User: The target is a thioesterase domain-containing protein from Robiginitomaculum sp.

Target sequence: MTDRFAKAARDGTTHVDGFNQISQGLLPGHMGIEFTHMEPDRIEAFLQIEQHHLNPSGFLHGGTVVSLADTLAGYATVINLPEGATGFTTIELKTNFLSTAANGKLFGRAKPLHIGRSTQVWDVETWREADQKITAHFRCTQMVFFAKG

Starting minibinder: DERASYRGLSREERRAAAIALIERAEREIEEYKKRVKGKDASPSDRRRLRGAKMLLRLLLRQYYREGGVEDDEEVERLLRRFFN

The predicted pose of the binder on its target:
Amino acid sequence: MTDRFAKAARDGTTHVDGFNQISQGLLPGHMGIEFTHMEPDRIEAFLQIEQHHLNPSGFLHGGTVVSLADTLAGYATVINLPEGATGFTTIELKTNFLSTAANGKLFGRAKPLHIGRSTQVWDVETWREADQKITAHFRCTQMVFFAKG
Amino acid sequence: DERASYRGLSREERRAAAIALIERAEREIEEYKKRVKGKDASPSDRRRLRGAKMLLRLLLRQYYREGGVEDDEEVERLLRRFFN
């Protein structure tokens, strides 16, 4: 029973396994971010809240929430890059913190607002495990790069 | 103290895991190439093909760098030859 749920939760696509591997040794892996769904129009991940995710008041550091959301949006951008693109950079991000958490899992989901050739805009919602209340709304704008002509 | 959430694989373990993921990504690319050429090709198939190629590029970049190739220009040269 327990093994069946663990197996199903880890039975991901090559993208899920690949991006989780890519994250190791980098900020997303250090933050404990683990992806669970990666389709072009929906990307999902979570982290288990630990002591190092918290601010001095004992609640999620805003940077923890932004790290989860920004990673979701960045990988979402990568898998949606147009033909010929060589990469991207984030030119703006904004987060509204609507609630917080001190323990359990923090979940996130990215959905596209705009996927163009030169720019992409991604919305990310985060929510806490206990009652699934939204903890933050995040939006960012990505600038897409192409090889020089 | 390594009690933080990160219980990372060793460099050698990461490289071994990367080989399997590279092979899986290569198979996905070949499958989506076939679908893109087929009569029932869709915009979703083309997006998935591009996404799979980008994933493979990132996996190979990590693999080469962890294998001791530290020069970014040499890594890029290896990536170009792999995809040509």
């Amino acid at each position: 029973m327990t093994d069946r749920f663990a197996k199903a939760a880890r039975d991901g696509t090559t993208h899920v396994d690949g991006f989780n591997q890519i994250s190791q040794g980098l900020l997303p892996g250090h933050m404990g971010i683990e992806f669970t769904h990666m389709e072009p129009d929906r990307i999902e991940a979570f982290l288990q809240i630990e002591q190092h995710h918290l601010n001095p008041s004992g609640f999620l550091h805003g940077g923890t929430v932004v790290s989860l959301a920004d990673t979701l949006a960045g990988y979402a951008t990568v898998i949606n890059l147009p033909e010929g693109a060589t990469g991207f950079t984030t030119i703006e991000l904004k987060t509204n913190f609507l609630s917080t958490a001190a323990n359990g899992k923090l979940f996130g989901r990215a959905k596209p607002l705009h996927i163009g050739r030169s720019t992409q805009v991604w919305d990310v919602e985060t929510w806490r495990e206990a009652d699934q209340k939204i903890t933050a709304h995040f939006r960012c704008t990505q600038m897409v790069f192409f090889a020089k002509g | 103290d390594e009690r933080a959430s990160y219980r990372g694989l060793s460099r050698e373990e990461r490289r071994a895991a990367a080989i399997a993921l590279i092979e899986r990504a290569e198979r996905e690319i070949e499958e989506y190439k076939k679908r893109v050429k087929g009569k029932d090709a869709s915009p979703s198939d083309r997006r998935r093909l591009r996404g799979a190629k980008m994933l493979l590029r990132l996996l190979l970049r990590q693999y080469y760098r962890e294998g001791g190739v530290e020069d970014d220009e040499e890594v890029e040269r290896l990536l170009r030859r792999f995809f040509n």

All structures and effects here are computed predictions, with no experiment to confirm them.

What does R14L do to the binder?

Advisor: R14L gives a large predicted loss. Arg14, in the binder's first helix, hydrogen-bonds to the backbone of target Gln21. Leucine's side chain cannot make that bond, but the variant has no reliable placement on the target, so the cause is uncertain. The starting sequence remains the working design.

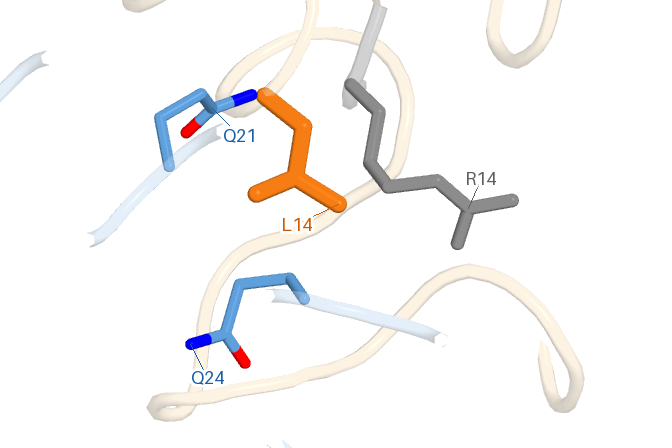
R14L beside target Gln21 and Gln24, with the old side chain gray, the new one orange and target residues blue. In every panel, a dashed line is a polar contact in that particular model; the discussion ignores those that don't recur across predictions.

User: What about R50F, in the second helix?

Advisor: Predicted affinity increases. Binder Arg50 hydrogen-bonds to the backbone of target Leu81 and rests against Pro82 and Glu83. Phenylalanine gives up the bond but lies along that loop from Leu81 through Ala85, suggesting that a broad ring suits this surface. The binder shifts, and its Met54 leaves target Val78. R50F joins the working design.

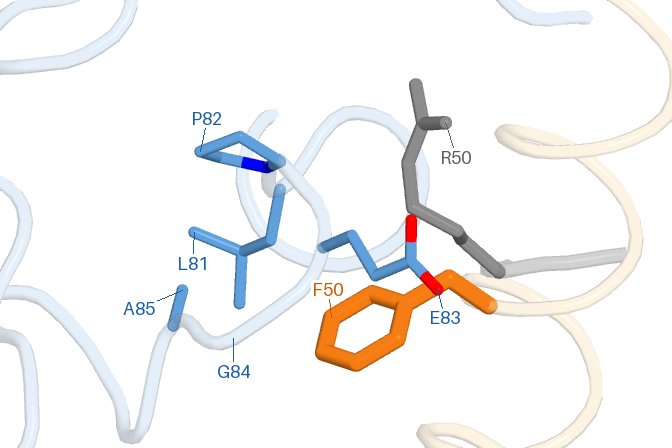
R50F with the target loop from Leu81 to Ala85.

User: How do A4I and L21I fare together?

Advisor: The pair is predicted to bind much more weakly and is dropped. In the binder's opening loop, Ala4 grazes target Glu34, whereas Ile4 meets target Arg4 and Phe5. Binder Ala17 also reaches Phe5. In the first helix, Ile21 keeps leucine's contacts with target Asp17, Gly18 and Gln21. These contacts do not explain the loss, and neither mutation can be singled out.

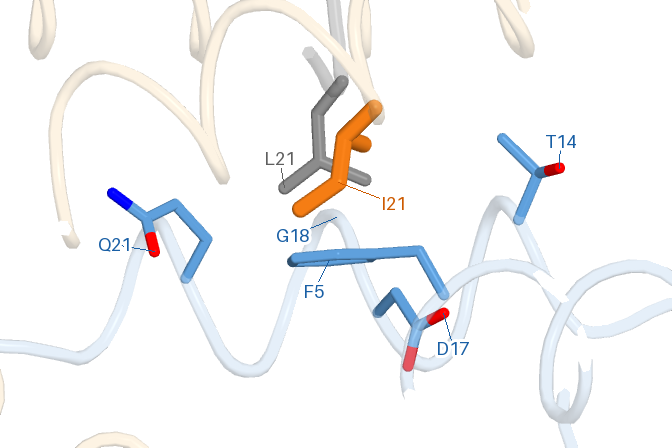
L21I among target Phe5, Thr14, Asp17, Gly18 and Gln21.

User: What happens with Q62N?

Advisor: The predicted effect is negative. Gln62, in the binder's second helix, hydrogen-bonds to target Gln21 and to the backbone of Gln21 and Ile22. Asparagine only touches Ile22, probably because its amide is one carbon short of reaching. Binder Arg14 and Leu59 also lose contact with target Gln21, although binder Arg3 gains a salt bridge to target Glu34. Gln62 stays.

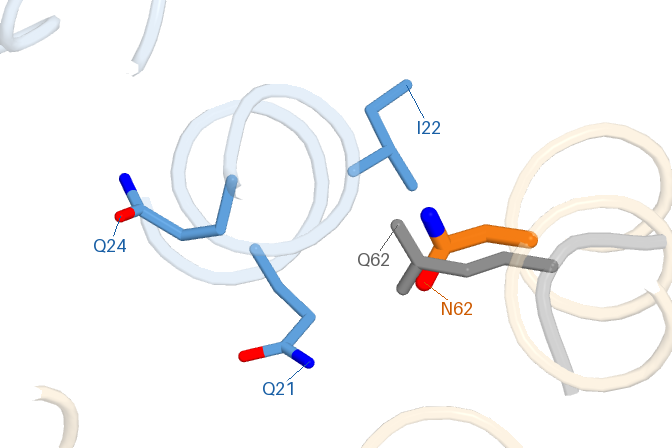
Q62N near target Gln21, Ile22 and Gln24.

User: And L55V, on the same helix?

Advisor: Predicted affinity decreases sharply, so leucine is retained. Binder Leu55 sits against target Thr14, His15, Gly18 and Phe19, while the shorter valine reaches only His15 and Phe19. Binder Leu21 and Arg24 lose some contacts too, so leucine's reach appears to help seat both helices.

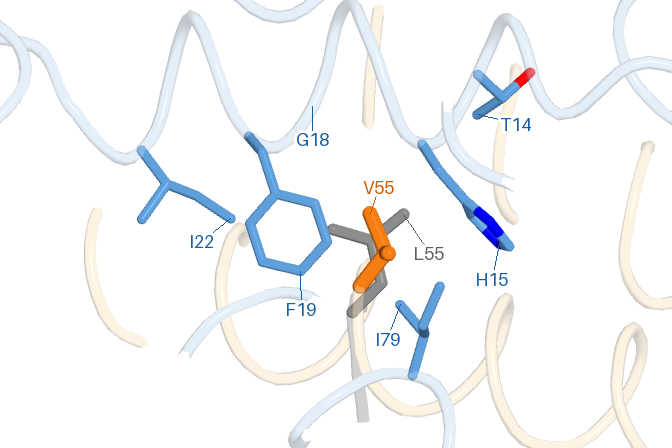
L55V with target Thr14, His15, Gly18, Phe19, Ile22 and Ile79.

User: What does R3Y do in the opening loop?

Advisor: It brings a large predicted loss and is set aside. Binder Arg3 only brushes target Glu34, and tyrosine finds no lasting partner. Binder Arg24 loses its hydrogen bond to the backbone of target Gly12, but these small changes hardly account for the size of the effect.

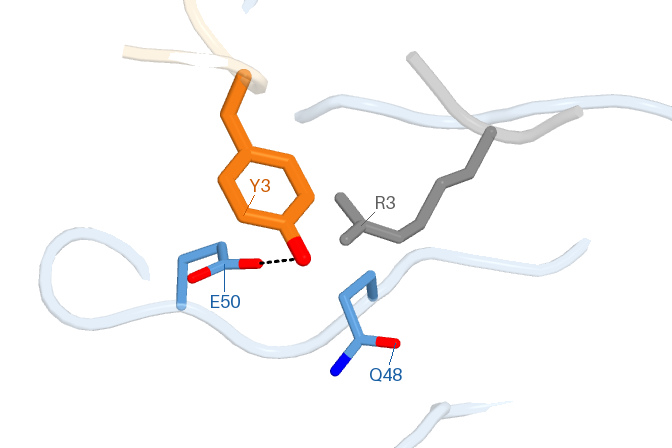
R3Y near target Gln48 and Glu50, with the old binder overlaid on the new pose.

User: The next round pairs R7A with L21F. What is the result?

Advisor: The predicted effect is strongly negative, and neither is kept. Binder Arg7, in the loop, touches target Gly32, and Leu21 lies against target Asp17, Gly18 and Gln21. The variant has no dependable binding position. The ring may crowd the target helix, or the arginine may be missed.

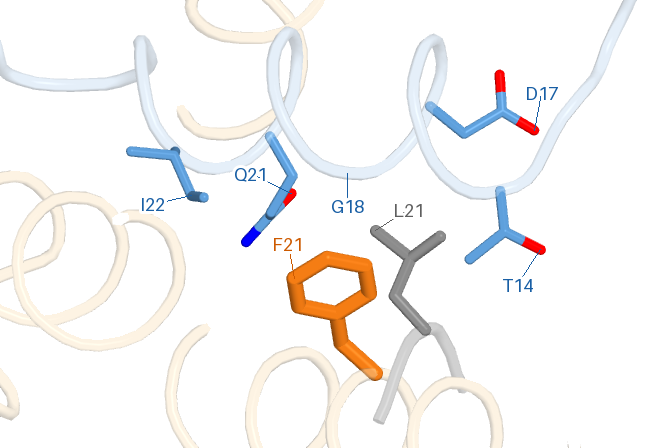
L21F overlaid on the earlier design's pose, with target Thr14, Asp17, Gly18, Gln21 and Ile22.

User: How about S5Y with L59W?

Advisor: This variant is predicted to bind far more weakly, leaving the working design unchanged. Binder Ser5, in the loop, has no stable contact, while Leu59 in the second helix meets target Gly18, Gln21 and Ile22. Tryptophan may be too bulky there, but the variant's placement is uncertain and the tyrosine could contribute.

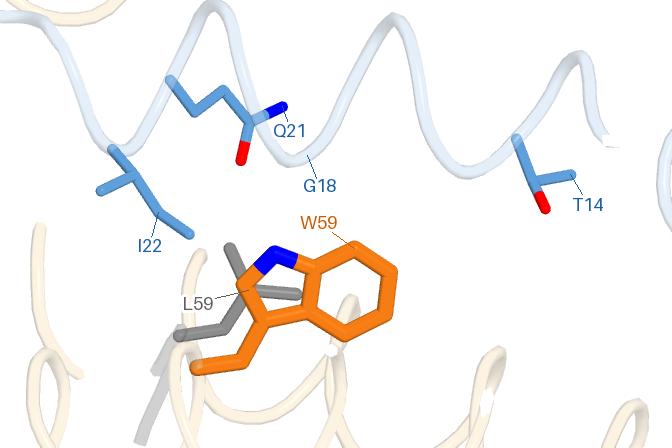
L59W beside target Thr14, Gly18, Gln21 and Ile22.

User: What does Q62E do?

Advisor: Q62E causes a steep predicted loss, with no convincing bound arrangement. Glutamate matches glutamine's length but is charged and cannot donate hydrogen bonds to the backbone carbonyls of target Gln21 and Ile22. Together with Q62N, this suggests that the position needs both reach and a donor. Glutamine stays.

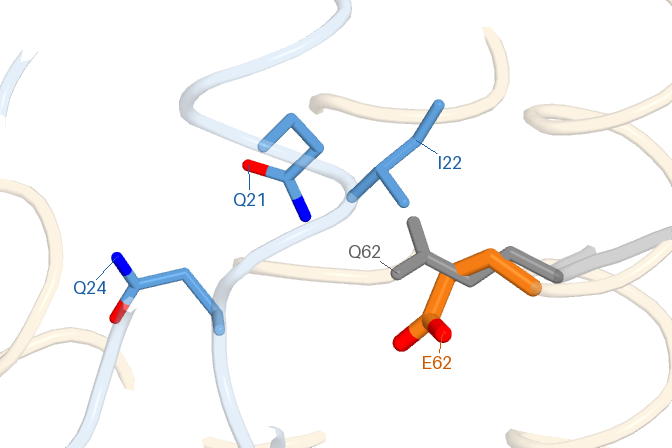
Q62E with target Gln21, Ile22 and Gln24.

User: And R14Q?

Advisor: Predicted affinity is about the same, and the working design keeps arginine. Binder Arg14 bonds to the backbone of target Gln21 and touches Gln24. With glutamine, the binder shifts and this position has no persistent contact. The bond therefore seems dispensable, and the contrast with leucine may reflect a preference for a polar side chain.

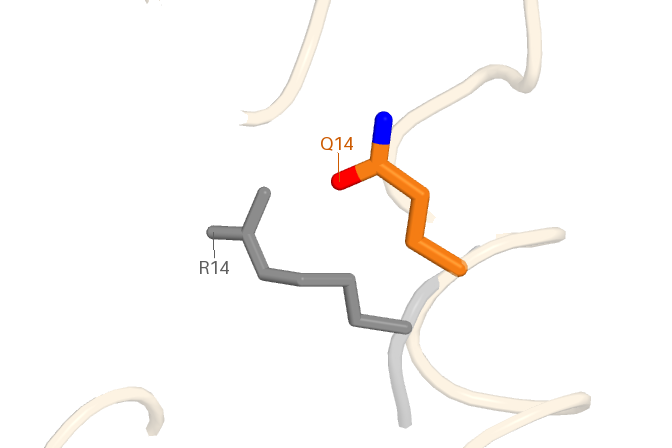
R14Q with the old binder overlaid on the new pose and no target residue close enough to draw.

User: What comes of E2D plus R24K?

Advisor: Predicted affinity decreases greatly, although both mutations preserve charge. Binder Glu2, in the loop, has no regular partner. Arg24, in the first helix, forms a salt bridge with target Asp17, touches Thr14 and bonds to the Gly12 backbone. Lysine may be unable to span that network, though the variant cannot be placed reliably and E2D is not ruled out. Both are dropped.

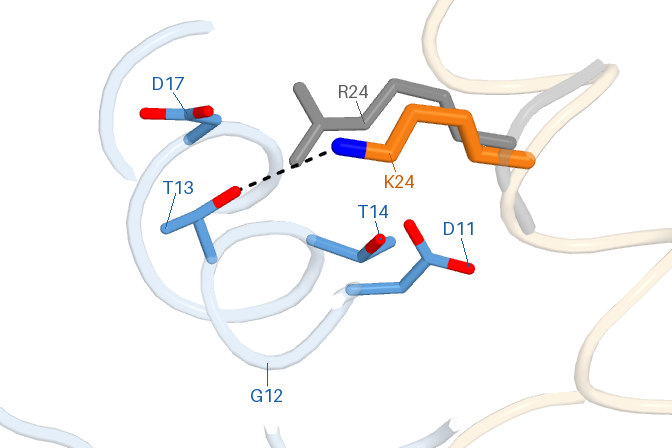
R24K near target Asp11, Gly12, Thr13, Thr14 and Asp17.

User: What about Y32Q and A52S?

Advisor: Together they give a predicted gain, and both enter the working design. Binder position 32, in the first helix, makes no consistent target contact with either residue. Position 52, in the second, just grazes target His15 before and after. Serine puts a hydroxyl near that histidine, but the contacts leave the gain unexplained.

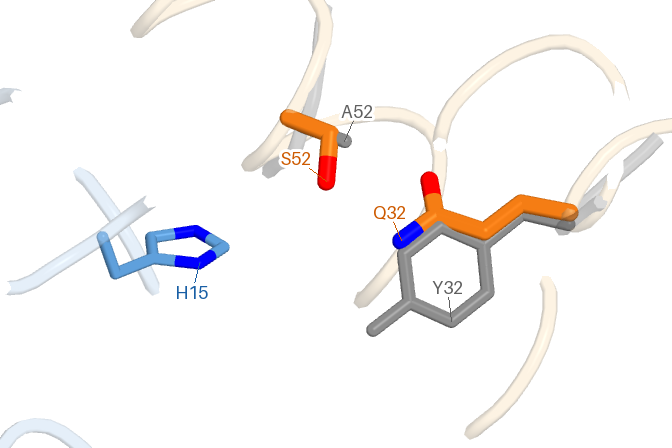
A52S and Y32Q, shown with target His15.

User: How does L21I do alongside G51A?

Advisor: The pair is predicted to bind more tightly, and both are carried forward. Binder Ile21 keeps target Gln21 but loses leucine's contacts with Asp17 and Gly18. In the second helix, Gly51 skims target His15, Val78 and Ile79, whereas alanine settles against Ile79. Binder Met54 loses target Leu81. The added methyl may fill a gap and steady the helix, but L21I is never tested alone, so credit stays with the pair.

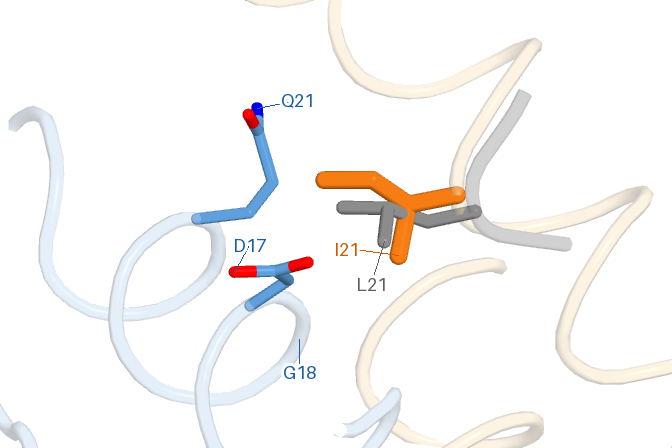
L21I beside target Asp17, Gly18 and Gln21.

User: What do R24Y and S52I do?

Advisor: Their predicted effect is strongly negative, so neither is adopted. In the working design, Arg24 hydrogen-bonds to target Thr14 and the Thr13 backbone and pairs with Asp17, while binder Ser52 now hydrogen-bonds to target His15. The variant lacks a trustworthy pose. Losing arginine's charge, replacing serine's hydroxyl with a bulky group, or both could be responsible.

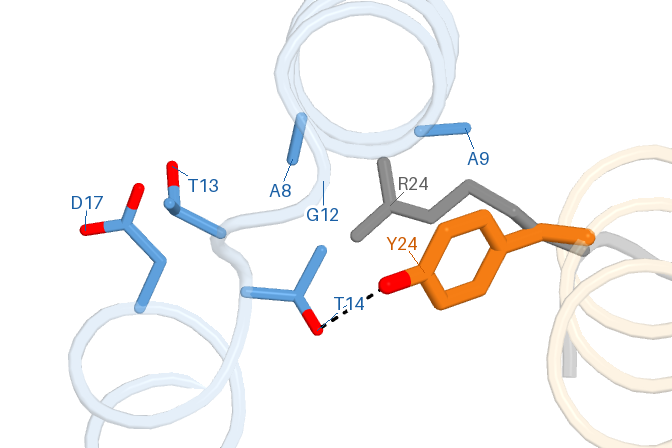
R24Y among target Ala8, Ala9, Gly12, Thr13, Thr14 and Asp17.

User: And R24Y with L58S?

Advisor: A large predicted loss follows, and the pair is discarded. Tyrosine cannot form the salt bridge to target Asp17, and serine removes most of the nonpolar surface that Leu58, in the binder's second helix, sets against target Ile22. No clear bound position emerges. Every Arg24 replacement accompanies a loss, which suggests it matters, though each comes with another mutation.

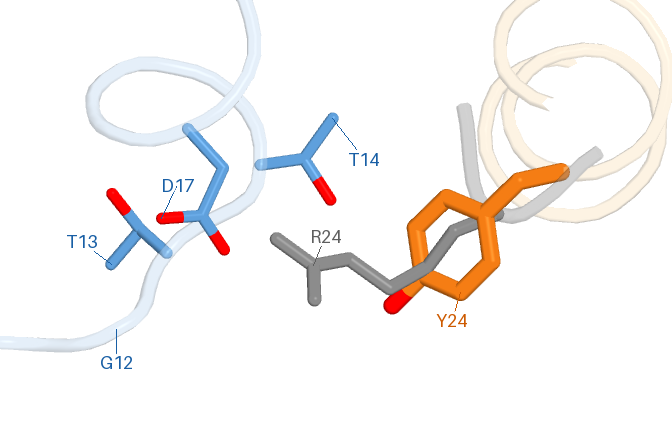
R24Y overlaid on the earlier design's pose, with target Gly12, Thr13, Thr14 and Asp17.

User: What happens with L55V and L59F?

Advisor: Predicted affinity decreases steeply, and the working design keeps both leucines. Binder Leu55 covers target Thr14, His15, Gly18 and Phe19, and Leu59 continues along Gly18, Gln21 and Ile22. The variant's placement is unresolved. L55V alone already gives a large predicted loss, so phenylalanine's share is unclear.

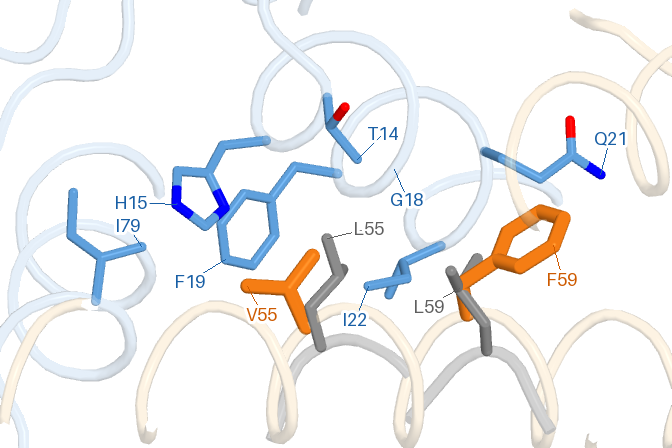
L55V and L59F with target Thr14, His15, Gly18, Phe19, Gln21, Ile22 and Ile79.

User: Which design is best overall, and what does this target want?

Advisor: The best carries L21I, Y32Q, R50F, G51A and A52S. It is predicted to bind much more tightly than the start, with a confidently modelled interface.

Final sequence: DERASYRGLSREERRAAAIAIIERAEREIEEQKKRVKGKDASPSDRRRLFASKMLLRLLLRQYYREGGVEDDEEVERLLRRFFN

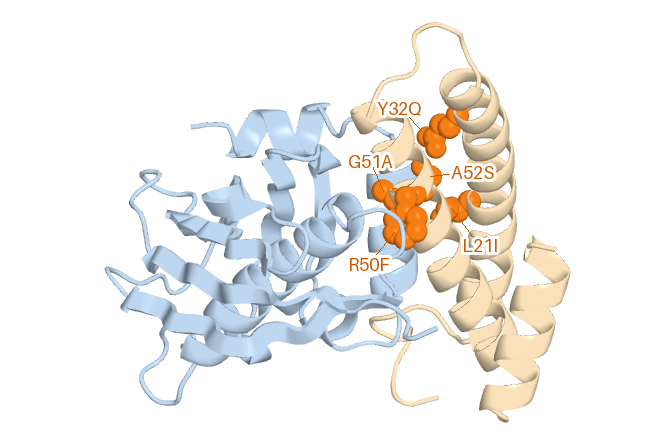
The final complex, with the target pale blue, the binder pale orange and side chains that differ from the start as orange spheres.

The predictions favor a nonpolar strip of binder Leu55, Leu58 and Leu59 against the target helix from Thr14 to Ile22, with the clearest evidence for leucine at 55. They also favor phenylalanine at binder position 50, along the target's Leu81 to Ala85 loop. Small residues appear to suit the next two positions, with Ala51 against target Ile79 and Ser52 bonding to target His15, though each arrives in a pair, as does Ile21 beside target Gln21.

Polar binder residues flank this strip. At one end, Arg24 pairs with target Asp17 and joins binder Glu28 in bonding to target Thr14. At the other, Gln62 reaches the backbone of target Ile22, and binder position 14 accepts arginine or glutamine.

In the binder, the predictions disfavor valine at 55, a shorter or acidic residue at 62, leucine at 14 and tyrosine at 3. Paired mutations also argue, less firmly, against replacing Arg24, shrinking Leu58 or adding bulk at 21, 52 and 59.